# Tuning a minibinder against a Sphingomonas porin

An exposed phenylalanine juts from one edge of this site, a stretch of beta strands rich in greasy and small side chains and bordered by acidic ones. The target is a porin family protein from Sphingomonas, and the binder has 66 residues in three helices.

Target: MRNCVMAGVAGLLLATSAQAAPTGARVEGIVGWDKNKLSVAGFDLDKDGVVFGLGLGYDFGLGEAVSAGVDLEVSDSSAKLKVFDATGTASVSTGRDLYAGGRLTFAVSPKANLYVKAGYTNARITARVQTATLTDTSSGNADGIRGGAGVQFLLTDKLYLGGEYRYSNYEADYSRHQVVGTVGFRF

Starting binder: DIREELELTLDALLELAAAFADSPFARESIIGIAYMTVYYKGKDDGMSEEEIDELMEEFLEEIESQ

Computed backbone of the complex, before any changes:
Amino acid sequence: MRNCVMAGVAGLLLATSAQAAPTGARVEGIVGWDKNKLSVAGFDLDKDGVVFGLGLGYDFGLGEAVSAGVDLEVSDSSAKLKVFDATGTASVSTGRDLYAGGRLTFAVSPKANLYVKAGYTNARITARVQTATLTDTSSGNADGIRGGAGVQFLLTDKLYLGGEYRYSNYEADYSRHQVVGTVGFRF
Amino acid sequence: DIREELELTLDALLELAAAFADSPFARESIIGIAYMTVYYKGKDDGMSEEEIDELMEEFLEEIESQ
Repeated sequence: MRNCVMAGVAGLLLATSAQAAPTGARVEGIVGWDKNKLSVAGFDLDKDGVVFGLGLGYDFGLGEAVSAGVDLEVSDSSAKLKVFDATGTASVSTGRDLYAGGRLTFAVSPKANLYVKAGYTNARITARVQTATLTDTSSGNADGIRGGAGVQFLLTDKLYLGGEYRYSNYEADYSRHQVVGTVGFRF
Repeated sequence: DIREELELTLDALLELAAAFADSPFARESIIGIAYMTVYYKGKDDGMSEEEIDELMEEFLEEIESQ
């Protein structure tokens, strides 16, 4: 029963897709919401910001309504956790983020594609502490795994508009949830 | 020595935390900032996970004693 349902869902998606999956190079911009979560010492902290970036990719047809692709992306975020008082300030922020990964894309109608993606992310963590006795800026890199899913709506043969949800899991119980809009051009 | 550098930074964070005795969110935020700093800078500069955990345990004990 369960195997038949999974096969039926896959068959239905393939049956509703009459279009060849997209192929070739693409460039896109992204902008959206970035939620950072940290679990430490028995409590959770979060902070929201705006994420924005640019991406490159290439898709290879798999001989049906499915393509496989590779993605590179660079992004930045405004998310910051900060405390301040008359005696000083302290903050930590997540800035530039590098992503490399793969995706599978499914042509689900003449004007719509769905995709899933997974890959590696590296984000720059910067902390600042300033008090009467110390001014210090410290930086390190967070390595993580990112998974996501999205949709592309084809505005023309080459131009698309879309949305993507993604989740990144870094070391030290640090994670990010992002919802981004995308605008892209396929060559 | 990366441990000595981080201890100075953590001492400054303890000083700042004392100003927030009546603000649990601010003290939790300081703990979060300390943890992110120690873990990611410590790891990049060659501290082991065990050394990082020891330093954070010491910090948590000190902030709790305030």

All structures and binding effects here are computational predictions, not measurements. Each step tests swaps on the incumbent, the best design so far. Residues belong to the binder unless marked as the target's.

## Step 1: L16I+Y35H

Which binds more strongly, L16I+Y35H or the incumbent?

Prediction: Neither; they look equivalent. In helix 1, Ile16 trades target Ala90 for Thr131. In helix 2, His35 still touches target Leu38 and Val40 and hydrogen-bonds to the target's Ala172 backbone. The incumbent stays.

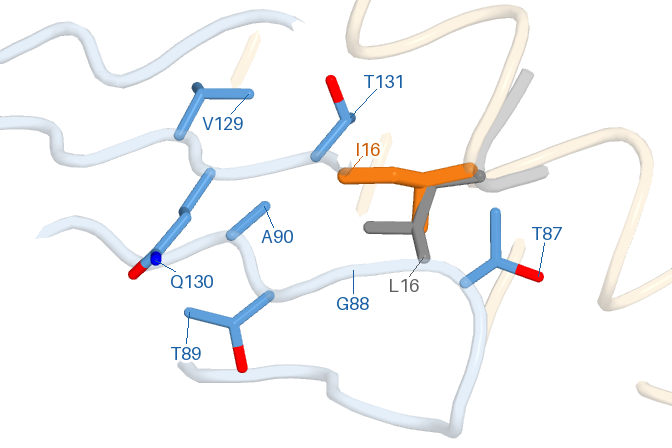
L16I near target Gly88, Ala90 and Thr131, with the old side chain gray, the new orange and target residues blue. The close-ups each come from a single predicted structure, whose polar contacts are dashed; some don't hold up in repeat predictions, and the text doesn't count them.

## Step 2: A19S+Y35T

Does A19S+Y35T lose affinity?

Prediction: No, affinity is preserved. Ser19 adds a hydrogen bond to target Asp85, while Thr35 keeps target Leu38 and Val40 but loses Ala172. Neither swap is kept.

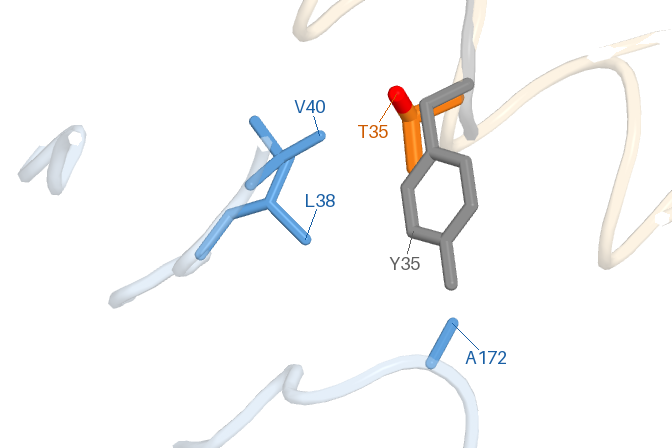
Y35T beside target Leu38, Val40 and Ala172.

## Step 3: Y40N

What is the effect of Y40N on binding?

Prediction: Strongly negative. Tyr40, in helix 2, lies across target Ile125, Gly140, Ala142, Glu171 and Tyr174. Asparagine makes several hydrogen bonds, but these apparently cannot replace the ring's broad packing.

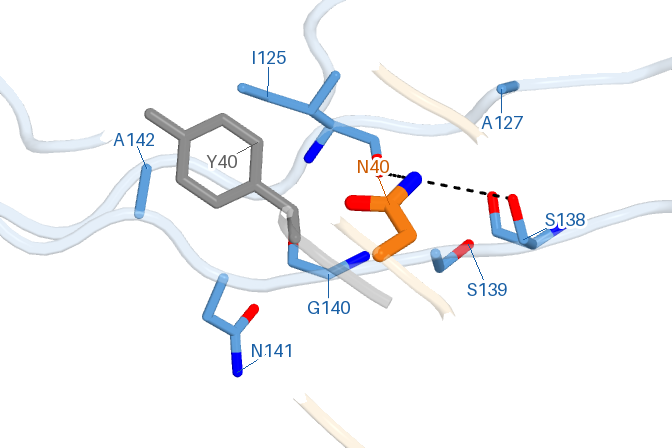
Y40N beside target Ile125, Ser138 and Gly140.

## Step 4: T37S

Is binding diminished by T37S?

Prediction: Yes, diminished. Thr37, in helix 2, rests against target Ala127; serine instead hydrogen-bonds to target Ser138. The missing methyl group probably supplied useful nonpolar contact.

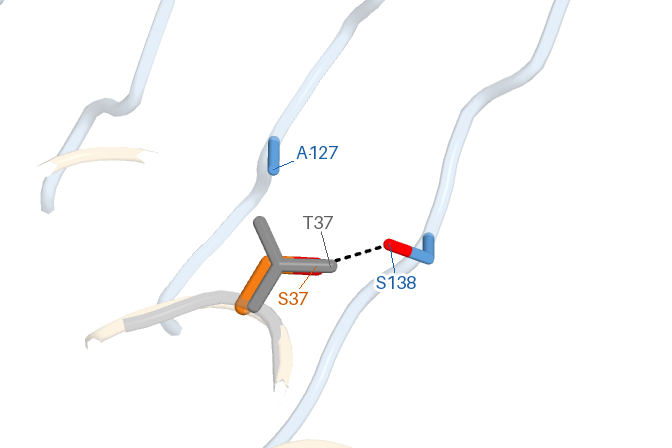
T37S beside target Ala127 and Ser138.

## Step 5: L16H+S29F+K41H+L60I

Which binds more strongly, L16H+S29F+K41H+L60I or the incumbent?

Prediction: The incumbent, by far. The original residues span all three helices and touch target Gly88, Leu81, Ser138 and Ala41, respectively. The variant cannot be placed reliably, so no single swap takes the blame.

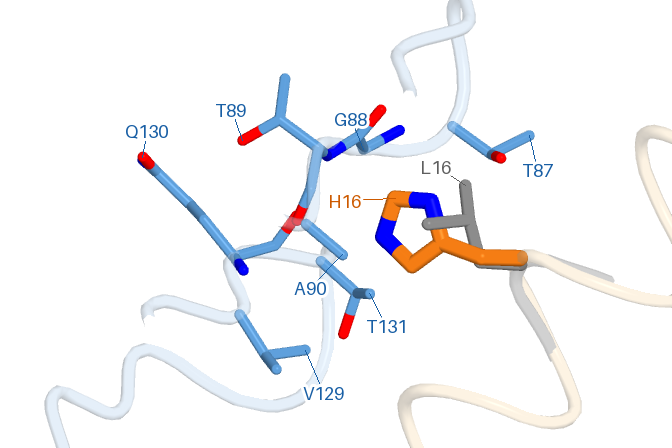
L16H overlaid on the earlier pose, near target Gly88, Thr89 and Ala90.

## Step 6: L16F+Y39W

Does L16F+Y39W lose affinity?

Prediction: No, it gains affinity. Phe16 keeps leucine's contacts with target Gly88, Thr89 and Ala90 and extends to Val83 and Phe84. Trp39, like tyrosine, meets target Glu171 and Ala172. The wider reach of Phe16 is a plausible cause, though neither swap is tested alone. Both carry forward.

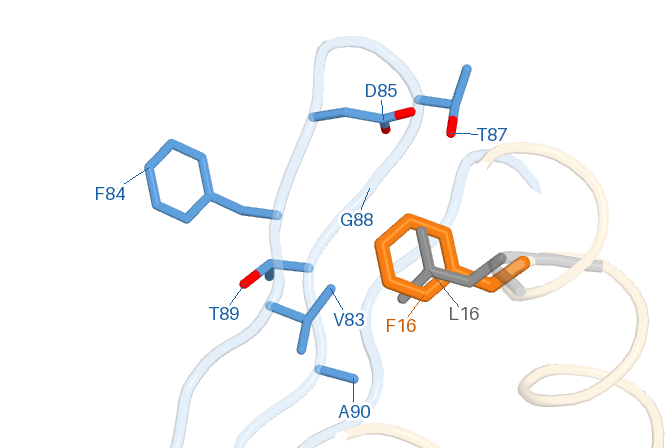
L16F beside target Val83, Phe84 and Gly88.

## Step 7: F16Y+L60A

How does F16Y+L60A affect binding?

Prediction: Very negatively. Tyr16 hydrogen-bonds to the target backbone at Asp85 and Gly88 but leaves Val83 and Phe84. In helix 3, Ala60 only grazes target Ala41, where leucine packed. Either loss could matter.

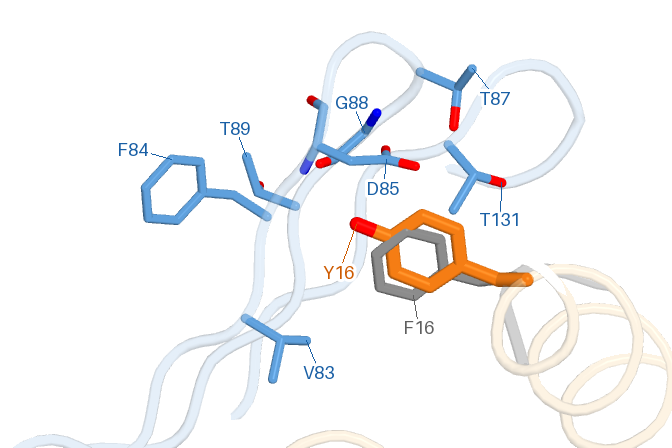
F16Y beside target Val83, Phe84, Asp85 and Gly88.

## Step 8: E28A

Does E28A diminish binding?

Prediction: Yes. Early in helix 2, alanine still touches target Phe43, as glutamate did, but Ile31 loses its contact with that ring. Thinner coverage of the phenylalanine may explain the drop.

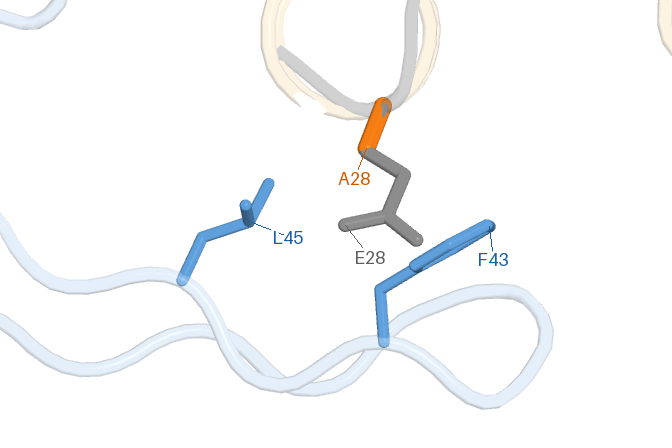
E28A beside target Phe43 and Leu45.

## Step 9: K41D

Which binds more strongly, K41D or the incumbent?

Prediction: The incumbent, by a wide margin. Lys41 lies against target Ser138. Aspartate hydrogen-bonds to that serine but brings negative charge close to target Asp136, so repulsion is the likely problem.

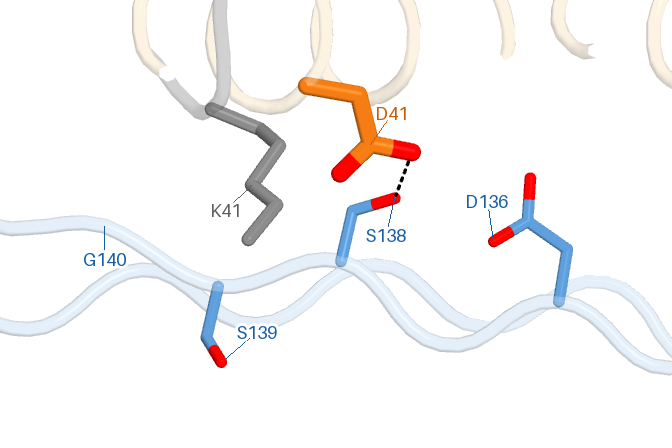
K41D beside target Asp136 and Ser138.

## Step 10: T37F

Does T37F cost affinity?

Prediction: No, affinity rises. Phe37 keeps target Ala127 and adds Val129, Asp136, Thr137 and Ser138, suggesting that the ring covers surface threonine left open. Nearby, Lys41 gains a salt bridge to target Asp136. This variant becomes the incumbent.

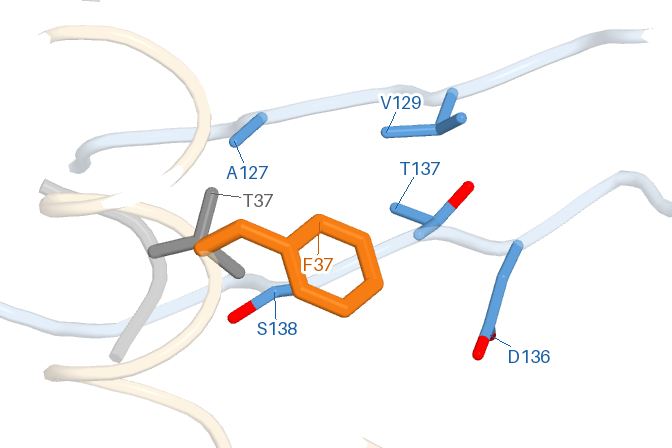
T37F beside target Ala127, Val129 and Asp136.

## Step 11: T9V+F37Y+W39Y+K41Y

What does T9V+F37Y+W39Y+K41Y do to binding?

Prediction: It weakens it greatly. No trustworthy binding geometry emerges. Tyr41 cannot make lysine's salt bridge to target Asp136, but with four swaps the cause remains open.

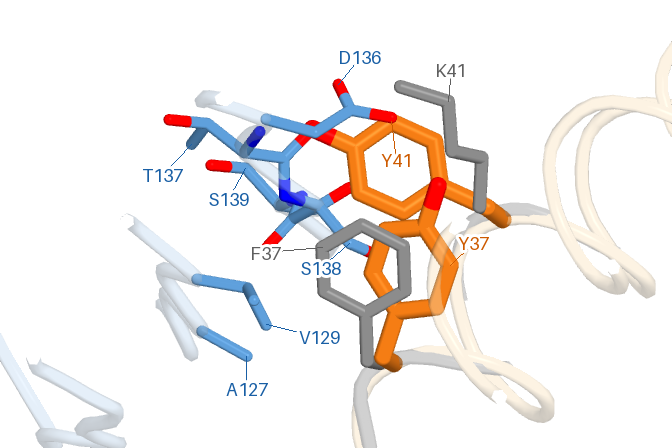
F37Y+K41Y overlaid on the earlier pose, near target Val129, Asp136 and Ser138.

## Step 12: L8W+T9Y+E28F+Y40S

Is binding diminished in L8W+T9Y+E28F+Y40S?

Prediction: Yes, sharply. Trp8 finds no lasting contact, Tyr9 shifts from target Val129 to Leu134 and Asp136, and Phe28 stays on target Phe43. Ser40 gives up target Ile125 and Glu171. That echoes Y40N, although the other swaps may contribute.

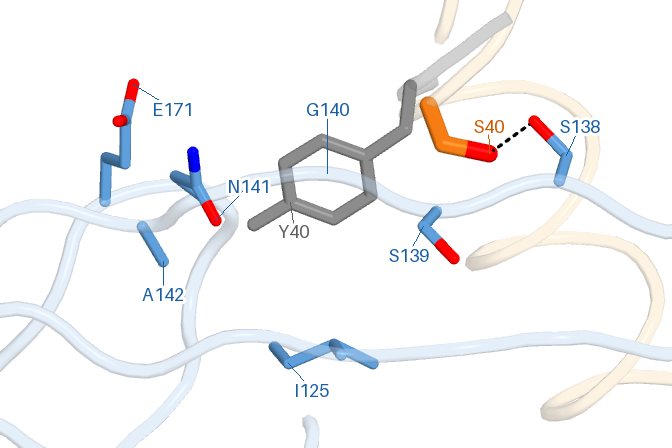
Y40S beside target Ile125, Ser138 and Glu171.

## Step 13: F37Y

Which binds more strongly, F37Y or the incumbent?

Prediction: The incumbent. Tyr37 gains a hydrogen bond to target Asp136 but loses Ala127 and Val129. The hydroxyl seems to draw the ring off its nonpolar seat.

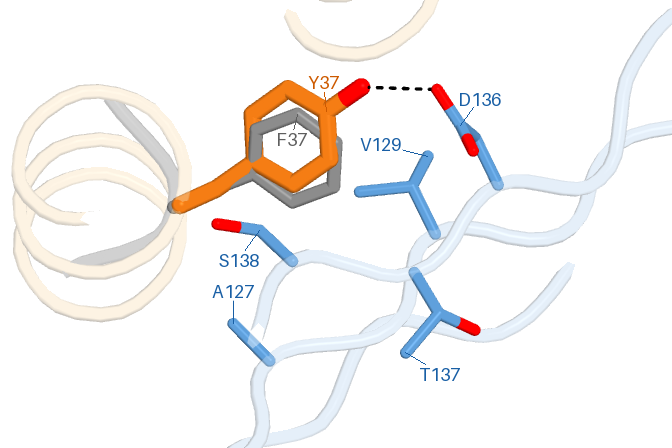
F37Y beside target Ala127, Val129 and Asp136.

## Step 14: T9R+S29V+M36Y+Y40D

Does T9R+S29V+M36Y+Y40D lose affinity?

Prediction: Yes, a great deal. Met36 normally nestles against target Leu38, Val92 and Ile125, and Tyr40 hydrogen-bonds to target Glu171. Crowding by Tyr36 or losing the ring at 40 could hurt, but the variant's placement is too uncertain to tell.

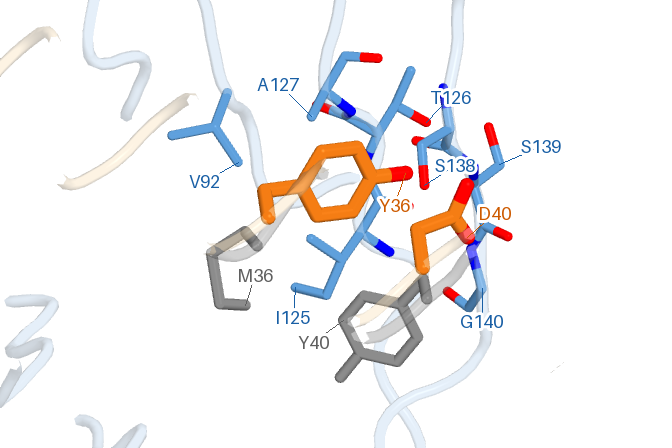
M36Y+Y40D overlaid on the earlier pose, near target Val92, Ile125 and Gly140.

## Step 15: T9V+A19H+W39Y+S65A

What is the effect of T9V+A19H+W39Y+S65A on binding?

Prediction: Positive. In helix 1, Val9 extends threonine's packing from target Val129 to Leu134 and Asp136, and His19 hydrogen-bonds to target Asp85 and Thr87, where alanine hardly reached. Tyr39 touches target Glu171 as well as Ala172, while Ala65 stays off the interface. All four carry forward, with credit belonging to the set.

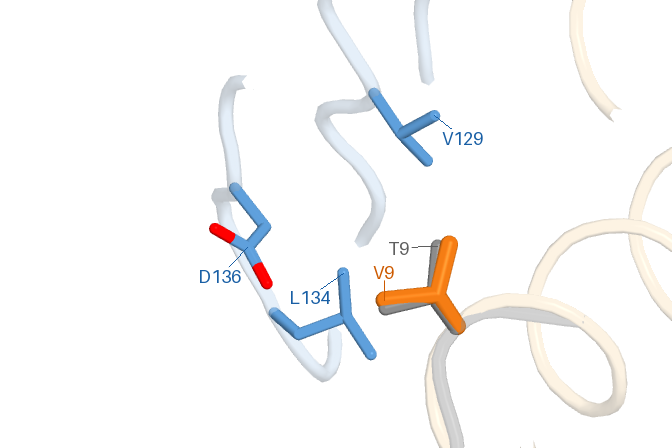
T9V beside target Val129, Leu134 and Asp136.

## Step 16: Y40F

Is binding diminished by Y40F?

Prediction: No, it is about the same. Phe40 loses the hydrogen bond to target Glu171 but still covers Ile125, Gly140 and Ala142. The ring appears to matter more than the hydroxyl, though a new bond from Tyr39 to that glutamate may compensate. Tyr40 stays.

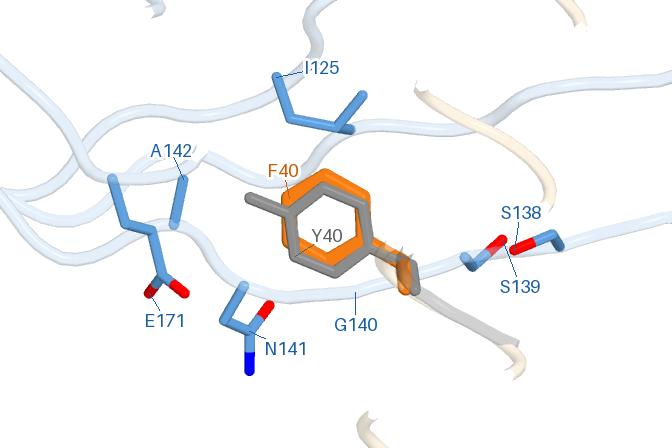
Y40F beside target Ile125, Gly140 and Glu171.

## Step 17: A26Y+I30F+Y35N+Y39K

Which binds more strongly, A26Y+I30F+Y35N+Y39K or the incumbent?

Prediction: The incumbent, by a long way. These helix 2 swaps add bulk near target Val83 and remove two rings that touch target Ala172. Without a dependable model of the complex, contacts cannot explain the result.

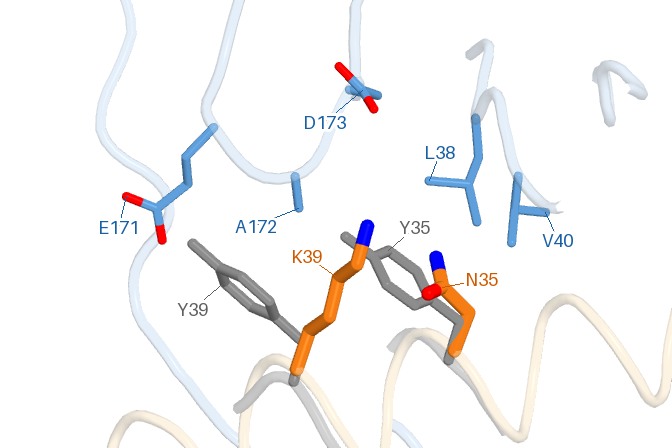
Y35N+Y39K overlaid on the earlier pose, near target Leu38, Glu171 and Ala172.

## Step 18: F16V+E28Y

Does F16V+E28Y lose affinity?

Prediction: Yes, affinity drops. Val16 merely brushes the target, giving up the ring's hold on target Val83 and Phe84, while Tyr28 keeps target Phe43. Lost packing at 16 is the likelier cause, though it is not isolated.

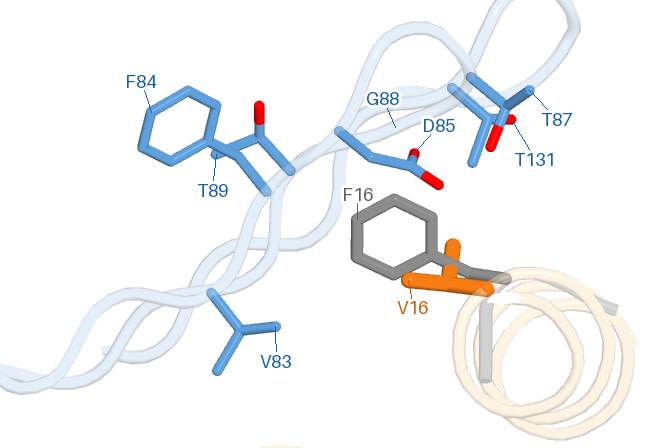
F16V beside target Val83, Phe84 and Gly88.

## What this target wants

The best design comes from step 15 and is predicted to bind far better than the start. It carries T9V+L16F+A19H+T37F+S65A, with position 39 back at tyrosine.

Final binder: DIREELELVLDALLEFAAHFADSPFARESIIGIAYMFVYYKGKDDGMSEEEIDELMEEFLEEIEAQ

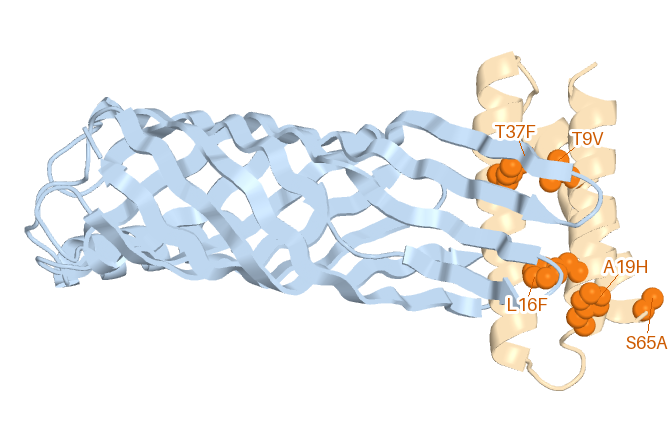
The final complex, with the target pale blue, the binder pale orange and side chains changed from the start as orange spheres.

The predictions favor aromatic rings laid across the target's strands. The clearest cases are phenylalanine at 37, over target Ala127 and Val129, and tyrosine or phenylalanine at 40, over target Ile125 and Gly140. Phenylalanine at 16, valine at 9 and histidine at 19 also look useful, though only tested in combinations.

Around that core, the predictions favor keeping Lys41 beside target Asp136 and Glu28 against target Phe43. Position 35 appears to tolerate histidine or threonine, and 39 takes tyrosine or tryptophan.

They argue against small polar residues at 40, serine or tyrosine at 37, alanine at 28 and negative charge at 41. On this surface, a hydrogen bond bought at the expense of core packing is repeatedly predicted to be a poor trade.